Mutations in a nanobody designed against bacterial thioredoxin

Target, bacterial thioredoxin: MGSSHVIEVNDLNFAQEVLQTDTPVLVDFSASWCAPCKRLAPIVDEIAAETAGEVKVVKLDVDASPEAAQRFGIRGLPTVVAFQKGEPVGRHVGLTNKKTLLALLGR

Starting nanobody, numbered sequentially along the chain: QVQLVESGGGLVRPGGSLRLSCAASGSILYLPRMGWYRQAPGKQRELVARIIGGRIKNYADSVKGRFTISRDNAKNAVYLQMNSLKPEDTAVYYCNAAEEGYDARLYWGQGTQVTVSS

Backbone model:
Amino acid sequence: MGSSHVIEVNDLNFAQEVLQTDTPVLVDFSASWCAPCKRLAPIVDEIAAETAGEVKVVKLDVDASPEAAQRFGIRGLPTVVAFQKGEPVGRHVGLTNKKTLLALLGR
Amino acid sequence: QVQLVESGGGLVRPGGSLRLSCAASGSILYLPRMGWYRQAPGKQRELVARIIGGRIKNYADSVKGRFTISRDNAKNAVYLQMNSLKPEDTAVYYCNAAEEGYDARLYWGQGTQVTVSS
Repeated sequence: MGSSHVIEVNDLNFAQEVLQTDTPVLVDFSASWCAPCKRLAPIVDEIAAETAGEVKVVKLDVDASPEAAQRFGIRGLPTVVAFQKGEPVGRHVGLTNKKTLLALLGR
Repeated sequence: QVQLVESGGGLVRPGGSLRLSCAASGSILYLPRMGWYRQAPGKQRELVARIIGGRIKNYADSVKGRFTISRDNAKNAVYLQMNSLKPEDTAVYYCNAAEEGYDARLYWGQGTQVTVSS
């Protein structure tokens, strides 16, 4: 669970929320049992709050929504993928910091 | 690397039972999460059951009371006992597991077909 600024998505709305927007999107591929995912969550929350209105930050539970994870080759958690205009433009696998995640979008 | 191999699929009449097995092999330290997904023709893959550690078990609503997940830690195996099978349970069933580690690596099996028909 993220802050009120992090939007939860699933396989039913992934295309609408992530792929069919001009807003840059950070997708946090995660799971409730994933310890490093829990440690990354507050960093993702901070990014969502700091970039509100400029970047859409979403979270996807790979247990509940395996299709998006398979489509984008997610083989380890957490994985953050940056999208611009429906295309993946960067990714990071594993626990990391705010600077690294913002850099996926050129920031 | 961890490899997952499913077995136990097949053709069964409505009301019958099957037991799926998934054995993990390779360099394995610990698999804190193991589970089963299924995908019917024309449908999205869905979580059927998962076991976290040895104690936490979660099931899809459509299978509660009919399916039971269990694991054998000594064999690094997970099982799905499927009772009171219905035609709607027809699908390819996939084993899935997560390795404990810094990036919680995910593994998928190749799948085993379950067909429930008259």

All structures and binding outcomes described here were predicted by computation, and none was measured in an assay.

The first mutant, R33Y+D103S, was compared with the starting nanobody, the initial reference. In CDR1, Arg33 had rested against target Trp33 and formed a salt bridge with target Asp63, while Asp103 in CDR3 shared a backbone hydrogen bond with target Leu77. The mutant was predicted to bind far worse. It could not be placed reliably on the target, and the effects of the two mutations could not be separated.

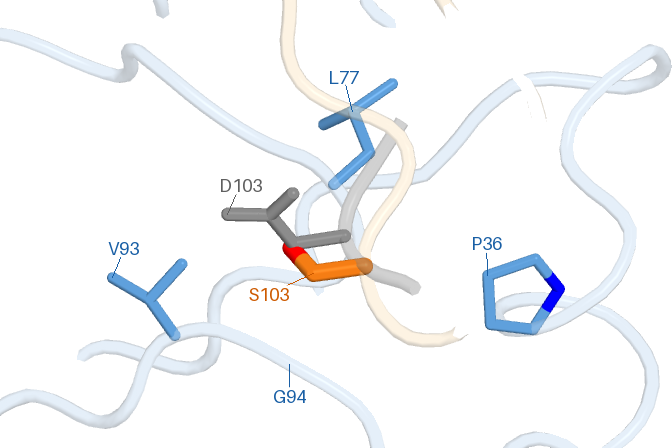
D103S near target Pro36, Leu77, Val93 and Gly94, with the old side chain in gray, the new one in orange and target residues in blue. Throughout, dashed lines are the polar contacts of just the one model drawn; the text counts only contacts that most of the models share.

E100L replaced a CDR3 glutamate that had no persistent contact with the target. Predicted binding was much worse. No dependable complex emerged, and the contacts did not explain the loss.

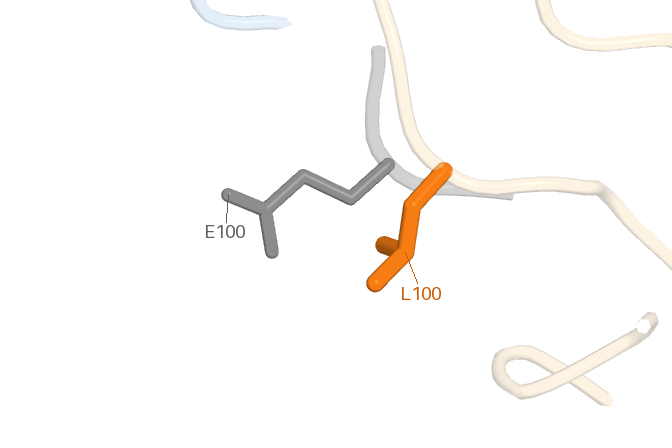
E100L, with no target residue close enough to be drawn.

R33V+D103A again changed the residues that met target Trp33 and Asp63 and the backbone of target Leu77. This mutant was predicted to bind worse than the reference. Its placement was uncertain, but valine cannot form a salt bridge, which may have contributed.

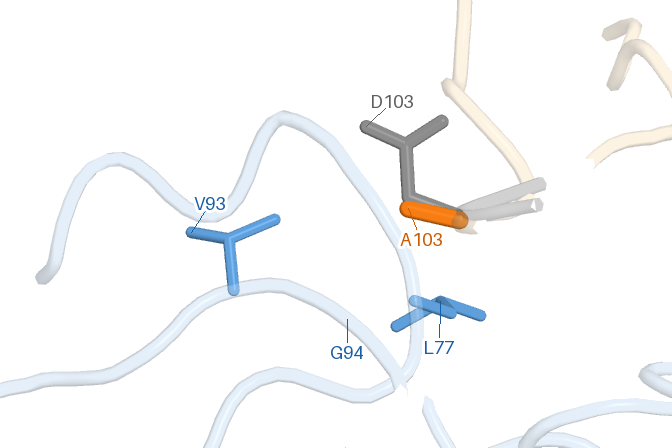
D103A near target Leu77, Val93 and Gly94.

R105N+L106R altered two neighbours in CDR3. Arg105 had only grazed target Arg75 and Gly76, whereas Leu106 lay against target Trp33, Arg75 and Leu77 and shared a backbone hydrogen bond with Arg75. Binding was predicted to be far worse, with no well-defined complex. A charged residue at 106 probably suited neither the nonpolar surface nor the nearby target arginine, although R105N may also have mattered.

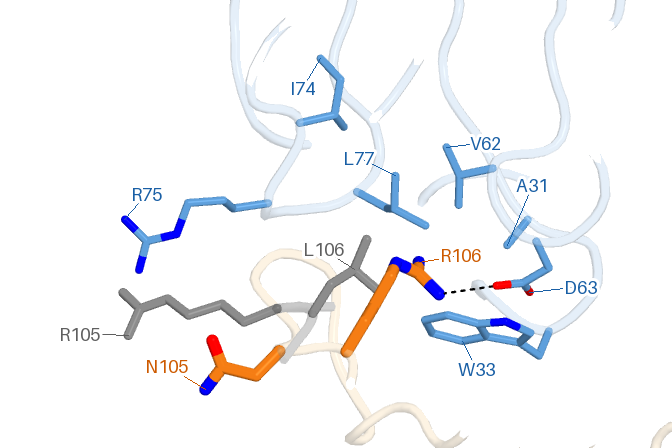
R105N+L106R with target residues including Trp33, Ile74, Arg75 and Leu77.

A98F+R105W put aromatic rings in place of CDR3 Ala98, which touched target Trp33, and the lightly engaged Arg105. The pair was predicted to bind much worse. No reliable contacts could be assigned, but crowding of the target tryptophan by Phe98 was one possible cause.

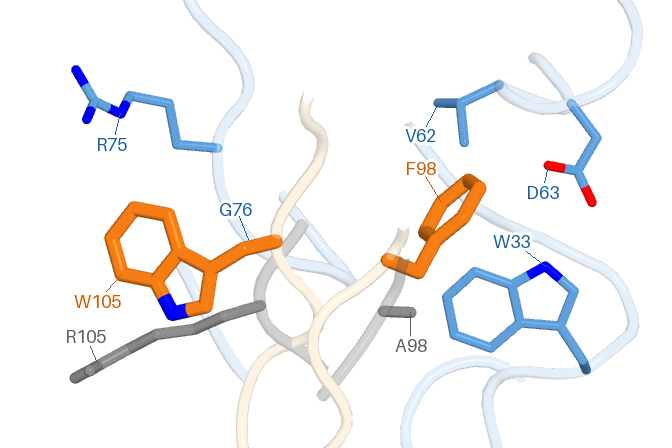
A98F+R105W near target Trp33, Val62, Asp63, Arg75 and Gly76.

I52V shortened by one carbon a CDR2 side chain that leaned on target Trp33. Predicted binding became far worse, and the nanobody had no settled position. Valine may have been too short to maintain the nonpolar contact with the ring.

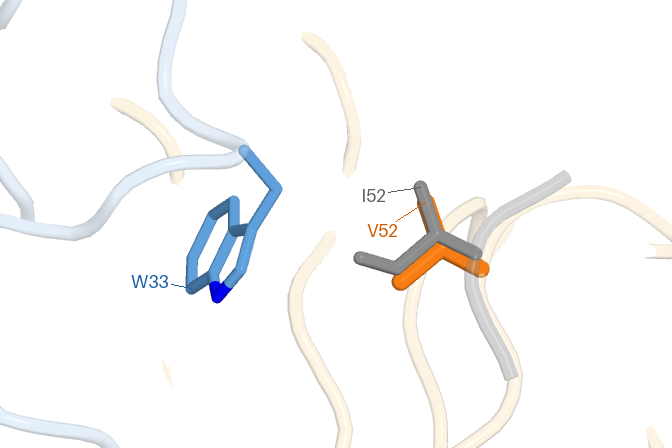
I52V beside target Trp33.

R33Y alone replaced the arginine that contacted target Trp33 and Asp63. It was predicted to bind far worse and gave no trustworthy complex, so this mutation was harmful even without D103S. Arginine can lie against an aromatic ring while pairing with a carboxylate, and neutral tyrosine presumably could not fill both roles.

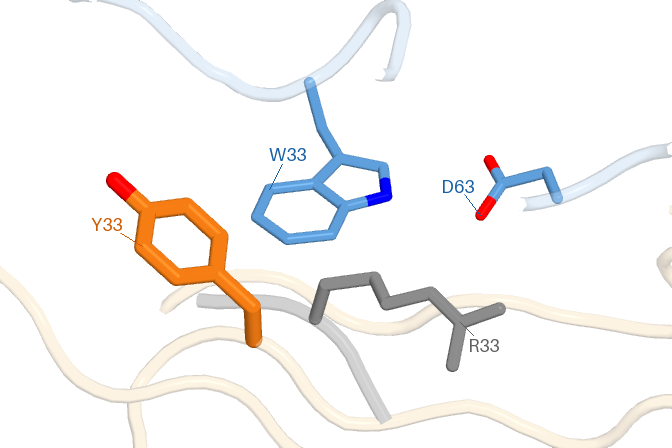
R33Y beside target Trp33 and Asp63.

R33V+A104E removed the same arginine together with CDR3 Ala104, which sat against target Trp33 and Leu77 and was hydrogen-bonded to Leu77 through the backbone. The prediction was for much worse binding, with the arrangement unresolved. Besides giving up the salt bridge, the mutant probably forced a charge into a tight nonpolar space.

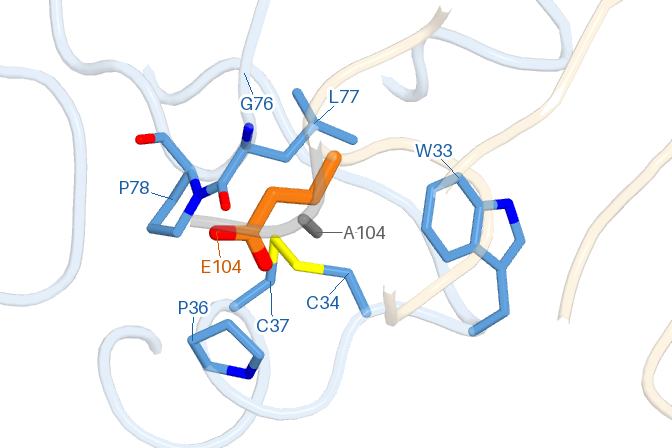
A104E laid onto the reference pose, near target Trp33, Cys34, Pro36, Cys37 and Leu77.

R50L+L106D changed CDR2 Arg50, another salt-bridge partner of target Asp63, and Leu106, which contacted target Trp33, Arg75 and Leu77. This mutant was predicted to bind far worse and could not be positioned with confidence. Either the lost charge pair or a carboxylate on a nonpolar surface could have been responsible.

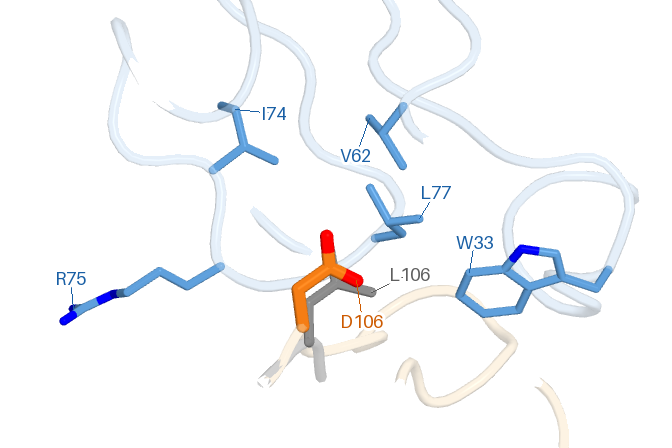
L106D laid onto the reference pose, near target Trp33, Val62, Ile74, Arg75 and Leu77.

Y102D+D103Y swapped adjacent CDR3 residues. Tyr102 had touched target Leu95 and hydrogen-bonded to its backbone, and Asp103 had made the backbone bond with target Leu77. The mutant was predicted to bind far better and became the reference on which further mutants were built. Asp102 formed a salt bridge with target Arg39, while Tyr103 covered target Gly76, Leu77 and Val93 and hydrogen-bonded to the Gly76 backbone. In the framework, Tyr37 lost a hydrogen bond to target Asp63, and Arg45 lost its contacts with target Pro66 and Gln70. The new aromatic packing and charge pair apparently outweighed these losses, though neither mutation was tested alone.

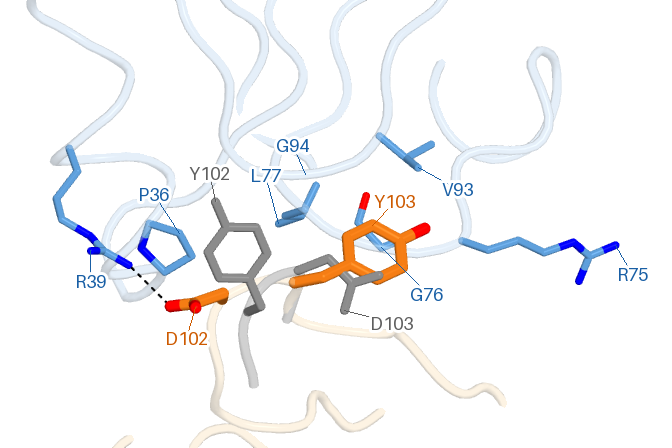
Y102D+D103Y with target residues including Arg39, Gly76, Leu77 and Val93.

G101R+Y103F enlarged CDR3 Gly101, which brushed target Pro36, and removed the hydroxyl from Tyr103, the residue contacting target Gly76, Leu77 and Val93. Binding was predicted to be much worse, and no clear binding mode remained. Loss of the hydrogen bond, loss of glycine's flexibility and the arginine's bulk or charge were all plausible causes.

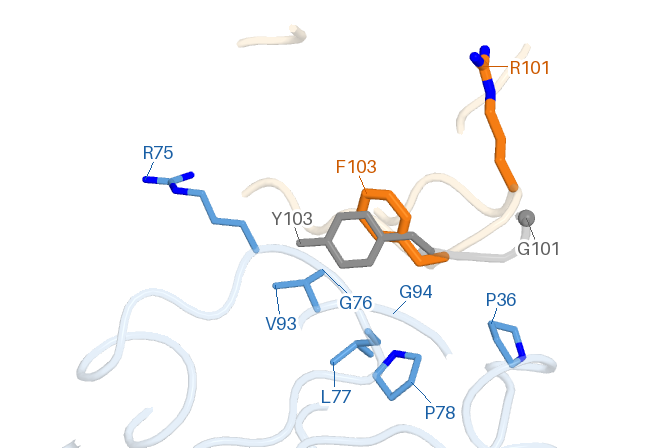
G101R+Y103F with target residues including Pro36, Gly76, Leu77 and Val93.

D102E+R105T lengthened the acid paired with target Arg39 and replaced the arginine that skimmed target Arg75 and Gly76. Predicted to bind better, this mutant became the reference. Glu102 lacked the salt bridge and only grazed target Pro36, while Thr105 kept the same marginal contacts as the arginine. The contacts did not account for the gain, although removing a positive charge near target Arg75 may have helped.

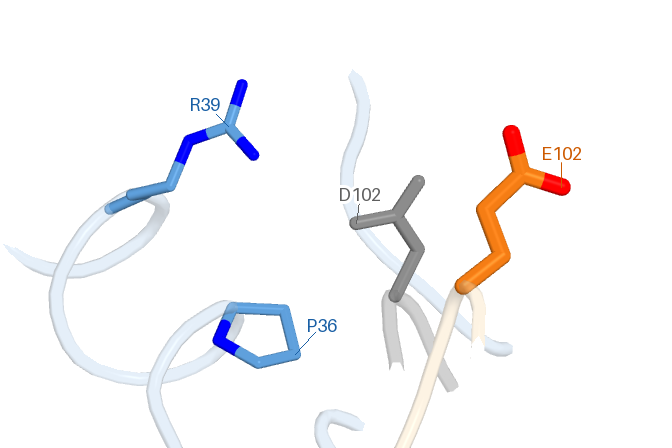
D102E near target Pro36 and Arg39.

L106A trimmed the leucine lying against target Trp33, Arg75 and Leu77. The mutant was predicted to bind far worse, with no reliable placement. Since alanine can still form backbone hydrogen bonds, the result pointed to a need for leucine's nonpolar bulk.

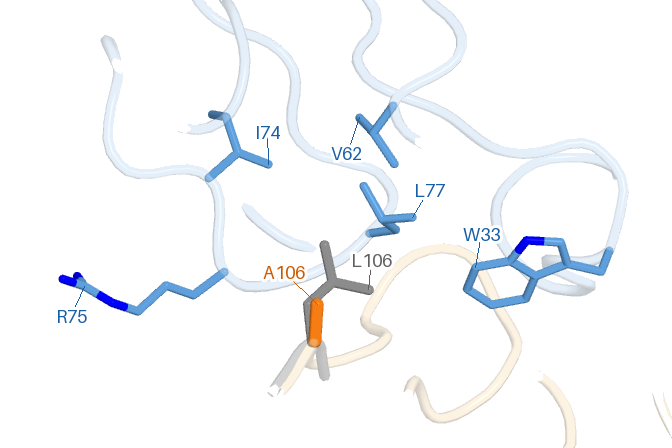
L106A laid onto the reference pose, near target Trp33, Val62, Ile74, Arg75 and Leu77.

I52L exchanged the isoleucine touching target Trp33 for its isomer. Predicted binding was essentially unchanged, and the reference was retained. Leu52 still met the tryptophan, which, taken with I52V, suggested that size mattered more here than the position of the branch.

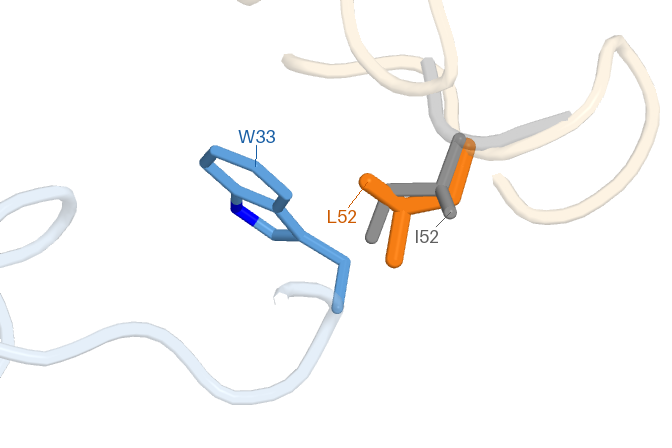
I52L beside target Trp33.

T105S removed a methyl group from a residue in slight contact with target Arg75 and Gly76. The mutant was predicted to bind about as well as the reference and was not carried forward. Serine made the same faint contacts, so the methyl group probably contributed little.

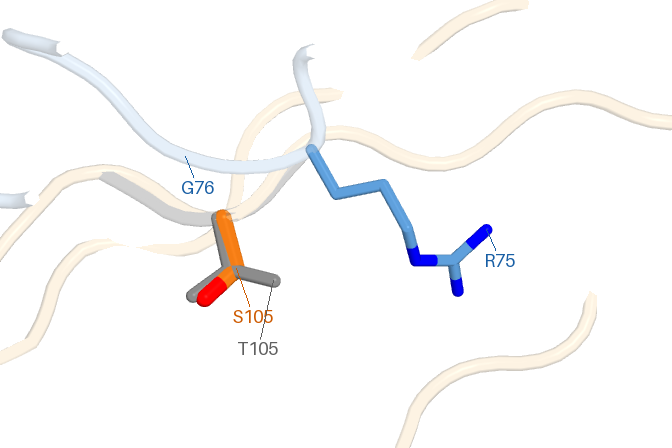
T105S near target Arg75 and Gly76.

A98Q placed a longer, polar side chain where alanine had touched target Trp33. Much worse binding was predicted, without a well-defined complex. Like the mutant containing Phe98, this was consistent with a site that had room only for a small residue.

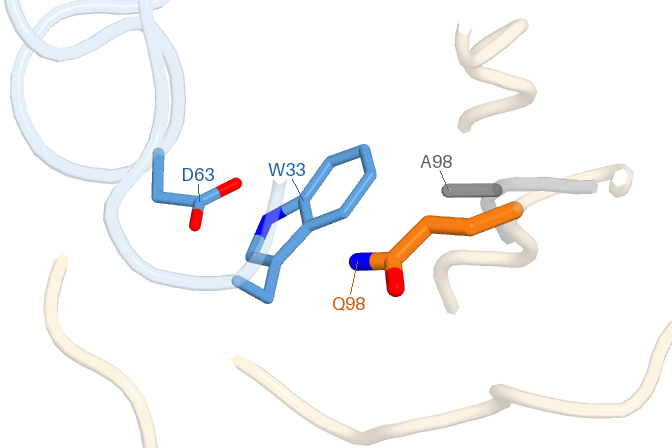
A98Q near target Trp33 and Asp63.

R33Y+L106V changed two residues bordering target Trp33, the arginine also paired with target Asp63 and the leucine also touching target Arg75 and Leu77. Predicted binding was far worse, and the new contacts were uncertain. R33Y had been damaging alone, so the effect of Val106 could not be judged.

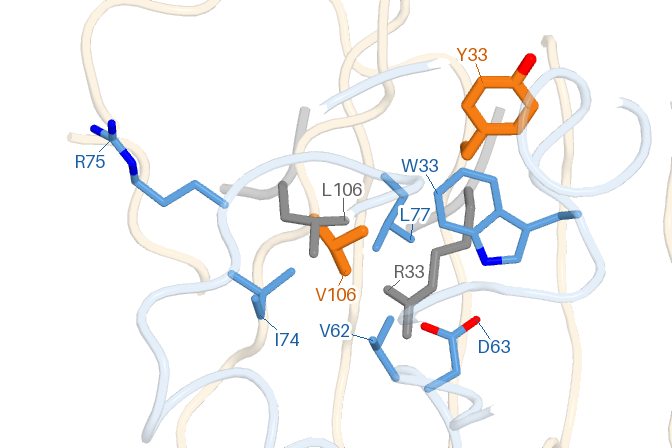
R33Y+L106V with target residues including Trp33, Asp63, Arg75 and Leu77.

P32I replaced a CDR1 proline that made no lasting contact with the target. The mutant was predicted to bind better and became the reference. Ile32 reached target Trp33, probably extending the nonpolar surface around the ring, although release of proline's backbone constraint may also have contributed.

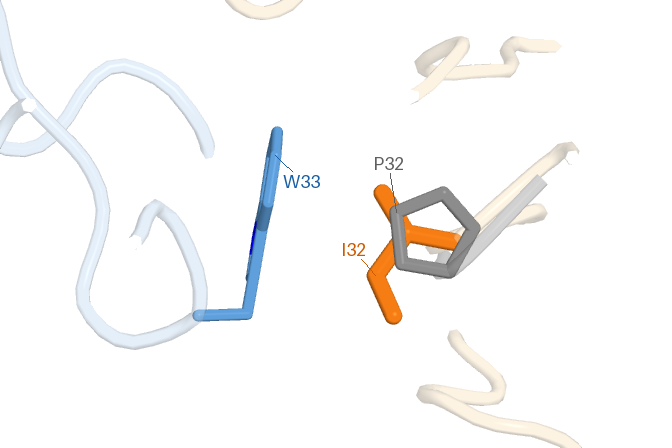
P32I beside target Trp33.

The best design overall carried P32I+Y102E+D103Y+R105T relative to the starting nanobody. It was predicted to bind far better than the start, and its interface was modelled with confidence.

Final nanobody: QVQLVESGGGLVRPGGSLRLSCAASGSILYLIRMGWYRQAPGKQRELVARIIGGRIKNYADSVKGRFTISRDNAKNAVYLQMNSLKPEDTAVYYCNAAEEGEYATLYWGQGTQVTVSS

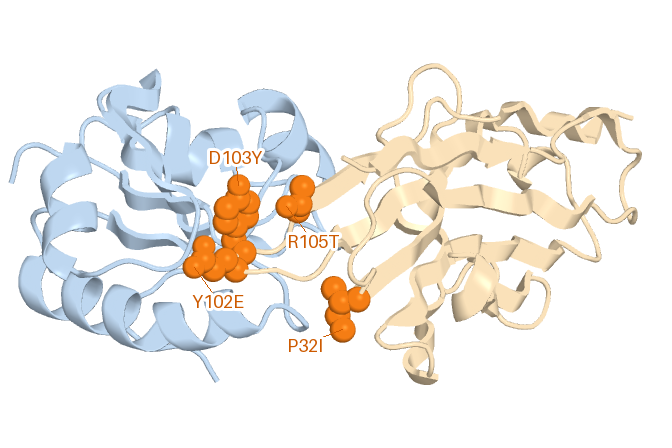
The whole final complex, with the target in pale blue, the nanobody in pale orange and side chains that differ from the start as orange spheres.

The predictions favored a binder that surrounded target Trp33 with closely fitted side chains: isoleucine at 32, arginine at 33, isoleucine or leucine at 52, alanines at 98 and 104, and leucine at 106. Nanobody Arg33 and Arg50 supplied positive charge to target Asp63, and the backbones of Ala104 and Leu106 bonded to target Leu77 and Arg75, respectively. Framework Tyr37, Gln44, Arg45 and Trp108 met the patch formed by target Asp63, Pro66 and Glu67 but were never varied. In CDR3, the favored combination was a tyrosine at 103 over target Gly76, Val93 and Gly94, an acid at 102 and a small hydroxyl-bearing residue at 105, though each entered as part of a pair.

The predictions disfavored replacing Arg33, shortening the side chains at 52 or 106, enlarging Ala98, and putting leucine at 100 despite that position's lack of steady contacts. On the weaker evidence of double mutants, they also argued against charged residues at 101, 104 or 106 and against losing Arg50 or the Tyr103 hydroxyl.